# Changing a minibinder against a DUF7673 domain-containing protein

The target is a DUF7673 domain-containing protein from Pseudomonadota.

Target sequence: MQMTPRQSAAYRYLLNHALVHLTDTARAAGAILLNSYNDELPNTEFKIGRFRHFDSINRANVLTYLDWLGSAPGLYPPSSDMDKLKRAWMERGWF

Starting binder sequence: MNFEGMSPEEKKEELKKLKARLAEEKFMLEILKKAREKKEAKLAELPPGDEENEEEREYLEAGLDNINEQIEATKERIAMLKEQIKELKQ

Predicted starting complex, target first:
């Protein structure tokens, strides 16, 4: 099932945040995306208590993305985006 | 125009970048192979015909298909990088 416009916007926000910024929040967003894409990627485990530390915008976008993830079993984020994010994590030494 | 041909110094620098990218992709391939092994082992541990495990089996099989696609894409990038390195050395 394709993303709604709201889900797509939430996804793009999280992806851009994770690609552009090196903050703990951006790293957490990247971990959520990568883990949802391949849950065996190292260092991508997301501890649920970390939601307490998200700002309201990132928290809302994560919840919207997770709604898509749970409603679309067997679908994954675009592989081209995930390849960019994996390369960014590789360059940062985060794997 | 940027195609007067690469100088020896430009070729040396580009070769260094390509080799670094190749090493990164090879490292990622090994990560993915280990991820595949982990999921294959978990799938093999599930009792056959057990309805309680059907959702777990479906989850593992979908994840395995996705990992296999990632492995193939990574292999394709490795092959492309190797060819680029070979062409640059000529």
């Amino acid at each position: 099932m394709q993303m709604t416009p709201r889900q797509s916007a939430a996804y793009r926000y999280l992806l851009n945040h994770a690609l552009v910024h090196l903050t703990d929040t951006a790293r957490a967003a990247g971990a959520i995306l990568l883990n949802s894409y391949n849950d065996e990627l190292p260092n991508t485990e997301f501890k649920i208590g970390r939601f307490r530390h998200f700002d309201s915008i990132n928290r809302a976008n994560v919840l919207t993305y997770l709604d898509w993830l749970g409603s679309a079993p067997g679908l994954y984020p675009p592989s081209s985006d995930m390849d960019k994010l994996k390369r960014a994590w590789m360059e940062r030494g985060w794997f | 125009m940027n195609f007067e041909g690469m100088s020896p110094e430009e070729k040396k620098e580009e070769l260094k970048k390509l080799k670094a990218r190749l090493a990164e992709e090879k490292f990622m391939l090994e990560i993915l192979k280990k991820a595949r092994e982990k999921k294959e082992a978990k799938l093999a541990e599930l009792p056959p015909g057990d309805e309680e495990n059907e959702e777990e089996r479906e989850y593992l099989e979908a994840g395995l298909d996705n990992i296999n696609e990632q492995i193939e894409a990574t292999k394709e990038r490795i092959a492309m990088l190797k060819e680029q390195i070979k062409e640059l050395k000529q």

Every structure and binding outcome here comes from prediction, and nothing has been measured.

## Trial 1

In the binder's first helix, F27 packs against the target's M90; in its second, G63 grazes the target's Y76. What do F27->W and G63->D do?

They are expected to enhance affinity greatly, and this design becomes the running best. W27 lies against the target's F95, while D63 hydrogen-bonds to Y76 despite sitting near the negatively charged D39. A broader ring and new polar contacts could both contribute.

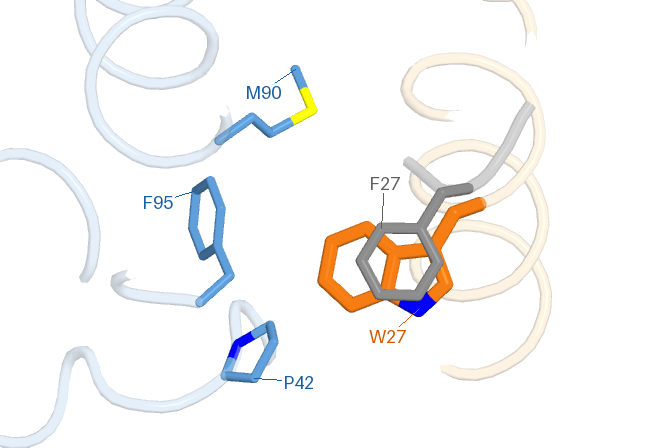
F27->W beside the target's P42, M90 and F95, with the old side chain gray, the new one orange and target residues blue. Throughout, dashed lines are the polar contacts of just the one model drawn; a bond that most other predictions lack is treated as absent in the text.

## Trial 2

The binder's N66 hydrogen-bonds to the backbone of target Y37 and packs against Y76, while I67 brushes N38. How do N66->G and I67->F fare?

The pair is predicted to destabilize the complex severely, leaving no reliable binding arrangement. Glycine gives up the side chain's contacts and may loosen the helix, and phenylalanine may crowd its neighbors.

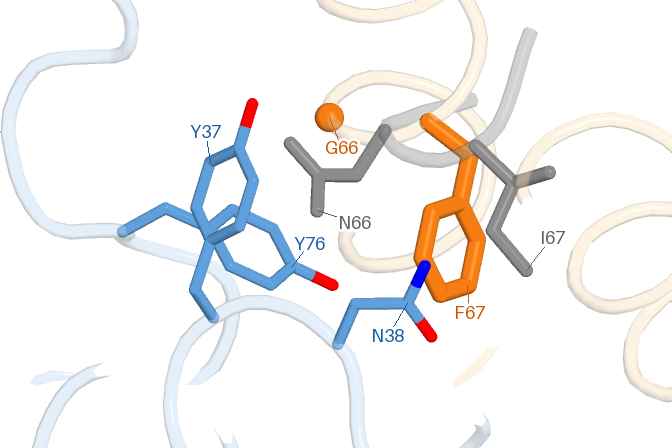
N66->G and I67->F with the target's Y37, N38 and Y76.

## Trial 3

The binder's E25 hardly reaches the target's M90, whereas Q70 packs against Y37 and N38 and hydrogen-bonds to the latter. What follows from E25->Y and Q70->N?

A large drop in affinity is expected, and the binder cannot be placed with confidence. Asparagine keeps the amide but may be too short to reach N38, although Y25 could also be responsible.

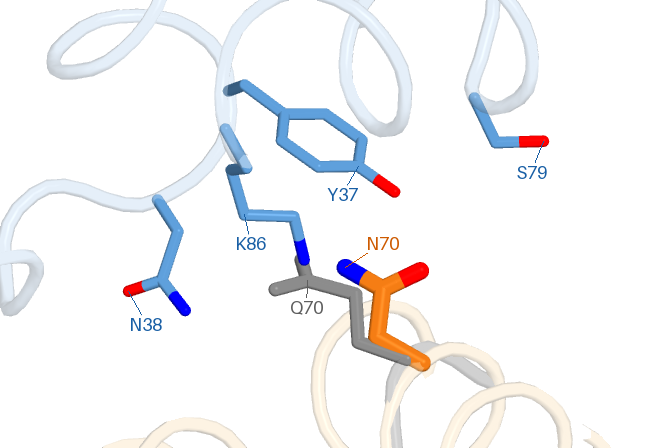
Q70->N laid onto the earlier pose, with the target's Y37, N38, S79 and K86.

## Trial 4

The binder's A35 rests against the target's E40, and Q70 against Y37 and N38. What happens with A35->P and Q70->H?

These changes are expected to hurt badly, and no dependable pose emerges. Proline probably disrupts the first helix, and histidine's rigid ring may not reproduce glutamine's fit.

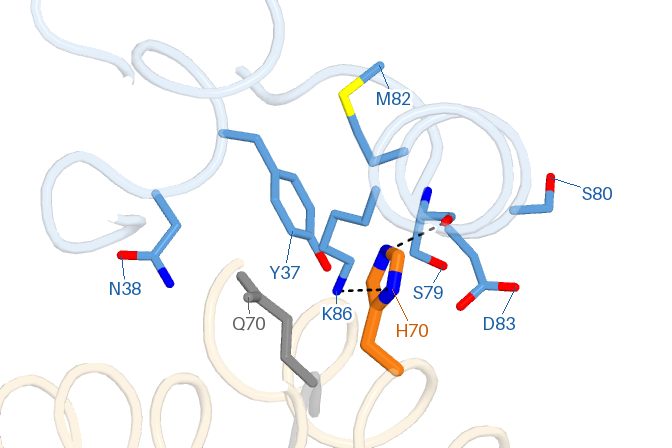
Q70->H among target residues including Y37, N38 and K86.

## Trial 5

What if A35->H, beside the target's E40, accompanies N66->F, replacing the amide that contacts its Y37 and Y76?

The complex is predicted to be far less stable, and its geometry becomes uncertain. Phenylalanine cannot keep the hydrogen bond to Y37, and histidine may fit poorly where alanine sat.

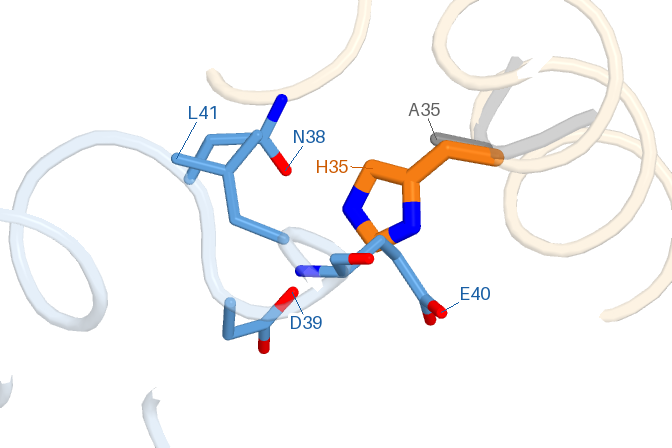
A35->H laid onto the earlier pose, with the target's N38, D39, E40 and L41.

## Trial 6

The binder's W27 lies against the target's F95, and K38 packs and forms a salt bridge with its E40. What is the effect of W27->Y and K38->A?

The pair is expected to reduce affinity. Y27 packs against M90 instead, and A38 only skims E40. The binder's K42 picks up a salt bridge to E40, but this apparently cannot offset the smaller ring, the missing lysine or both.

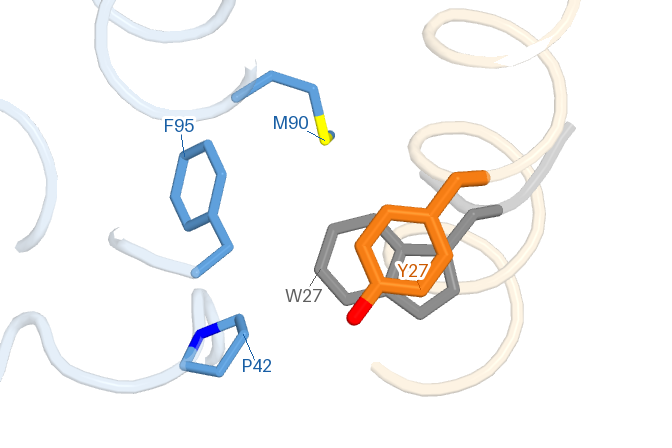
W27->Y near the target's P42, M90 and F95.

## Trial 7

The binder's A35 touches the target's E40, and A62 shares a backbone hydrogen bond with its Y76. How does the design respond to A35->D and A62->G?

Strong destabilization of the complex is predicted, with no trustworthy pose. Aspartate probably repels E40, while glycine may make the second helix too flexible.

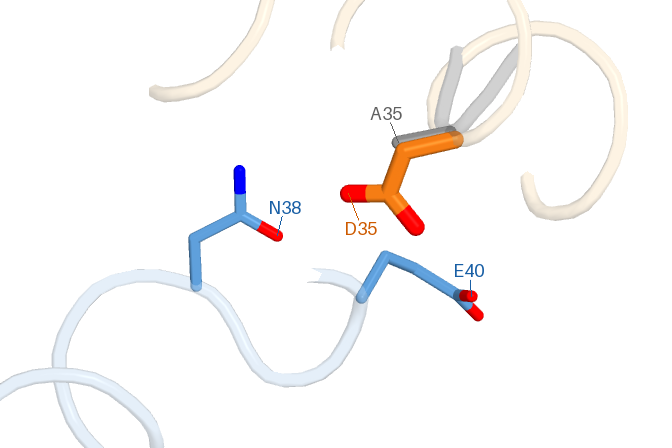
A35->D laid onto the earlier pose, with the target's N38 and E40.

## Trial 8

Next come A35->R, at the contact with the target's E40, and N66->F, at the contact with its Y37 and Y76. Where does that leave the design?

Affinity is expected to stay about the same, so neither change is kept. R35 forms a salt bridge with the target's D39, hydrogen-bonds to Y76 and the Y37 backbone, and packs against N38 and E40. F66 packs against Y37 and Y76, while the binder's K39 loses its bridge to D39.

Only position 35 differs from trial 5, so arginine is predicted to serve far better than histidine alongside F66. Its long, positive side chain suits this acidic loop and may replace the hydrogen bond lost with N66.

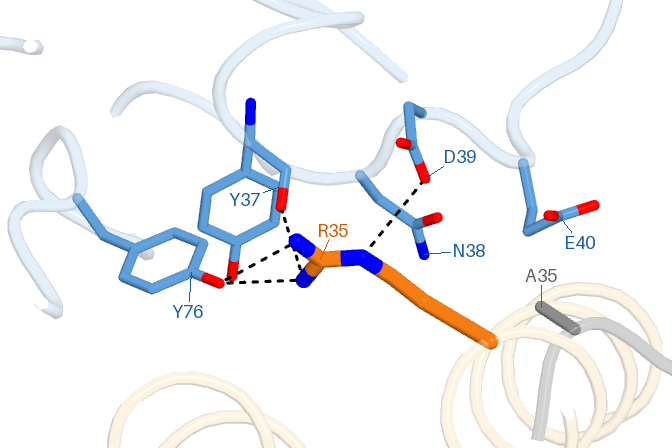
A35->R with the target's Y37, N38, D39, E40 and Y76.

## Trial 9

With the binder's A35 against the target's E40 and D63 hydrogen-bonded to its Y76, what do A35->N and D63->L bring?

They are expected to hurt considerably, and the binder's placement becomes unreliable. Leucine removes a negative charge near the target's D39 but cannot hydrogen-bond through its side chain. Asparagine, for its part, lacks arginine's reach and charge.

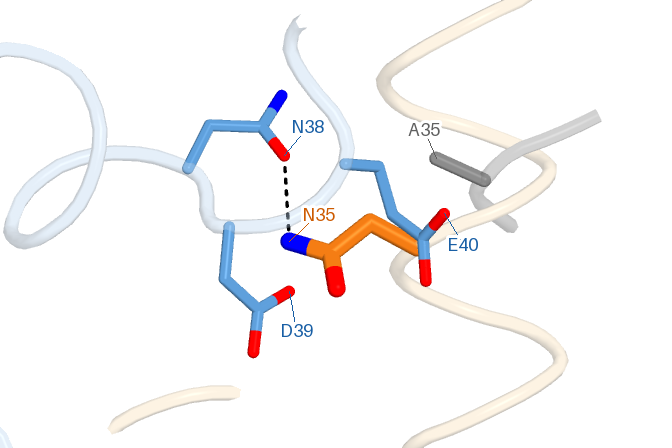
A35->N near the target's N38, D39 and E40.

## Trial 10

The binder's K39 forms a salt bridge with the target's D39, and N66 contacts Y37 and Y76. What comes of K39->Q and N66->D?

Expected affinity falls sharply. The binder adopts a different pose, in which neither new residue keeps a lasting target contact. Both changes make it more negative near an acidic loop, and aspartate cannot donate a hydrogen bond as asparagine does, which may explain the shift.

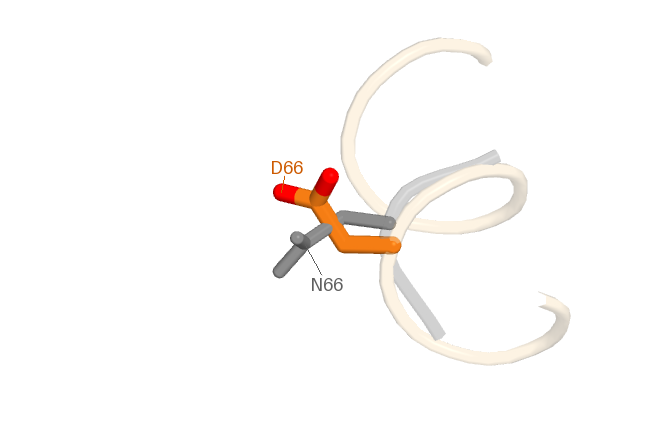
N66->D with the old binder laid onto the new pose and no target residue close enough to draw.

## Trial 11

The binder's R21 sits near the target's similarly charged R87, and Y59 packs against P73. How do R21->Y and Y59->F turn out?

They are predicted to destabilize the complex greatly, and no convincing pose remains. The contacts do not explain this, since one change removes a likely repulsion and the other keeps an aromatic ring.

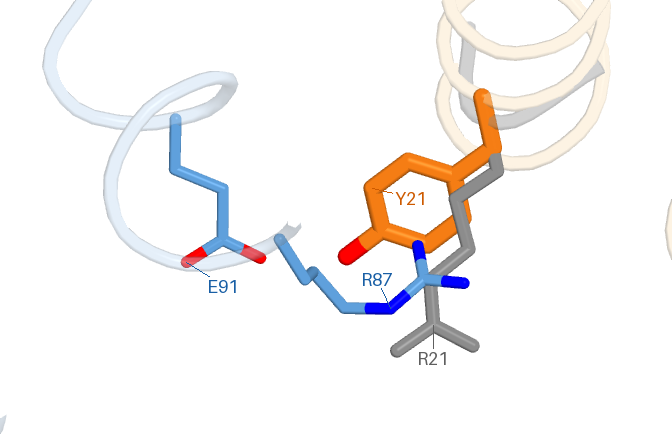
R21->Y with the target's R87 and E91.

## Trial 12

The binder's E45 has no persistent target contact, while A62 shares a backbone hydrogen bond with the target's Y76. What do E45->A and A62->F do?

This pair is expected to enhance affinity and joins the running best. F62 keeps the hydrogen bond and packs against the target's P73, G74 and Y76, a loop surface well suited to a flat ring. A45 stays out of contact, making F62 the likelier contributor, though neither change is tested alone.

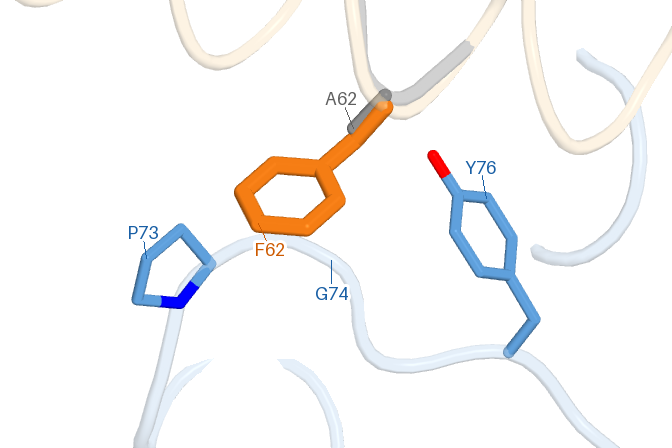
A62->F with the target's P73, G74 and Y76.

## Trial 13

The binder's R21 now packs against the target's R87, and R77 forms a salt bridge with D83 near the positive K86. What happens with R21->Q and R77->Y?

The changes are expected to hurt substantially, leaving the pose unresolved. Losing the bridge to D83 may outweigh any relief from neighboring positive charges.

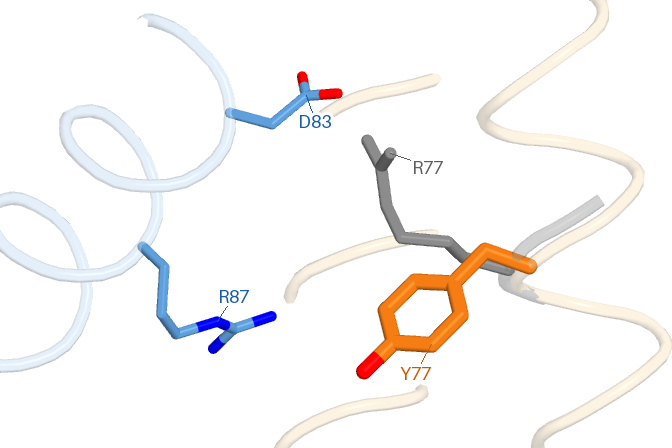
R77->Y laid onto the earlier pose, with the target's D83 and R87.

## Trial 14

The binder's I31 packs against the target's P42, and R77 pairs with D83. How does I31->V fare together with R77->Y?

A much less stable complex is predicted, with no credible arrangement. The shorter valine may leave a gap at P42, and tyrosine cannot preserve the salt bridge.

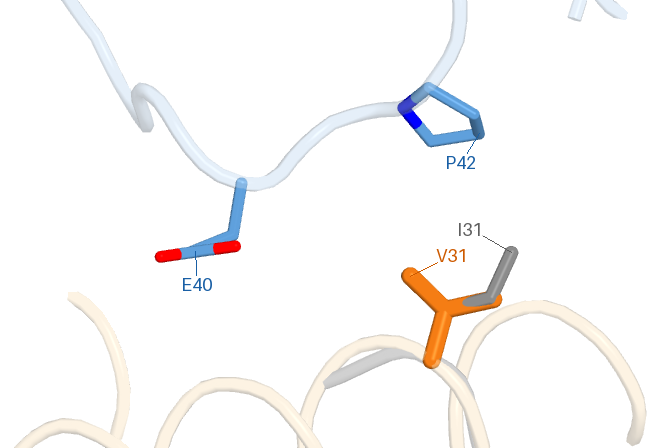
I31->V laid onto the earlier pose, with the target's E40 and P42.

## Trial 15

The binder's L32 only grazes the target's N38. What if L32->D accompanies R77->Y, at the bridge to the target's D83?

They are expected to reduce affinity steeply, and no clear pose is found. Aspartate may disturb the binder's own helix packing. Still, R77->Y fares badly with each different partner, which points to the lost salt bridge without proving it.

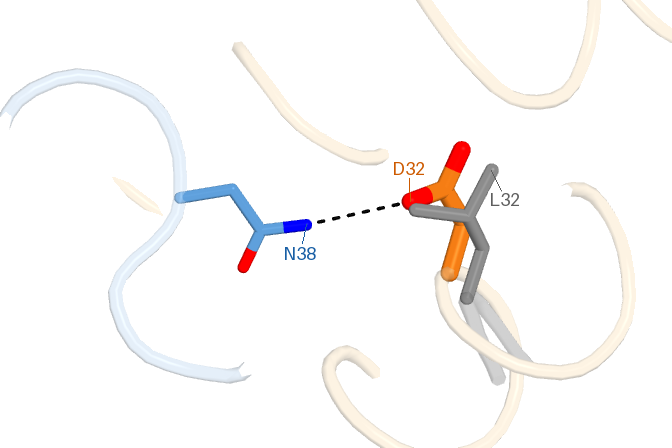
L32->D beside the target's N38.

## Trial 16

The binder's F62 covers the target's P73, G74 and Y76, while Q70 contacts Y37 and N38. What results from F62->V and Q70->E?

The pair is predicted to destabilize the complex markedly. V62 packs only against Y76, without the backbone hydrogen bond. E70 still hydrogen-bonds to the target's N38 and gains a salt bridge with K86, but no longer packs against N38. The lost packing plausibly costs more than the new charge pair returns.

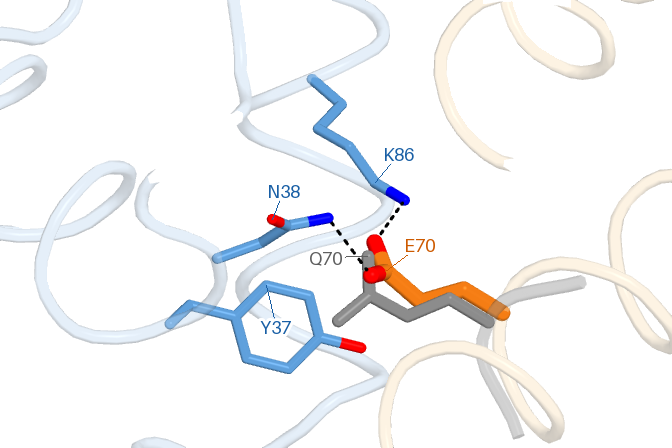
Q70->E with the target's Y37, N38 and K86.

## Trial 17

Neither A20 in the binder's first helix nor P47 in its connecting loop keeps a target contact. What do A20->K and P47->E do?

They are expected to help, and both are carried forward. Neither new residue steadily touches the target, so the contacts leave the gain unexplained.

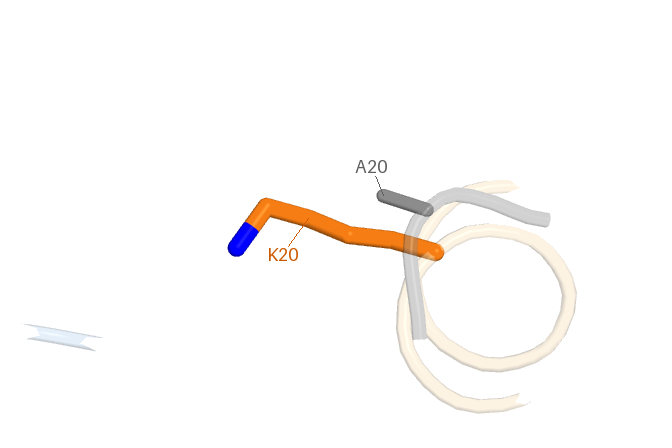
A20->K, with no target residue close enough to draw.

## What the target wants from a binder

The overall best design comes from trial 17 and carries A20->K, F27->W, P47->E, E45->A, A62->F and G63->D. It has a confidently modelled interface and is expected to bind far better than the starting design.

Final binder sequence: MNFEGMSPEEKKEELKKLKKRLAEEKWMLEILKKAREKKEAKLAALEPGDEENEEEREYLEFDLDNINEQIEATKERIAMLKEQIKELKQ

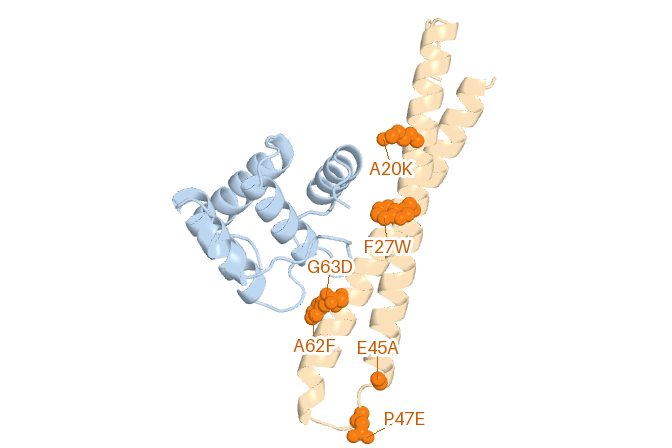
The final complex, with the target pale blue, the binder pale orange and side chains that differ from the start as orange spheres.

The predictions favor large nonpolar side chains on two patches: binder W27 and M28 against the target's L41, P42, M90 and F95, and binder F62 against its P73 and G74. Between them, they favor hydrogen bonding, with binder D63 engaging the target's Y76, N66 the Y37 backbone and Q70 N38. They also favor positive side chains facing the target's acids, with binder K38 at E40, K39 at D39 and R77 at D83. Binder position 35 suits alanine, though arginine is tolerated alongside F66.

The predictions disfavor shrinking the aromatic residues, replacing Q70, removing those salt bridges, adding negative charge at binder positions 35 or 66, and putting proline or glycine into the contacting helices. Because the changes come in pairs, most of these preferences remain inferences about the individual positions.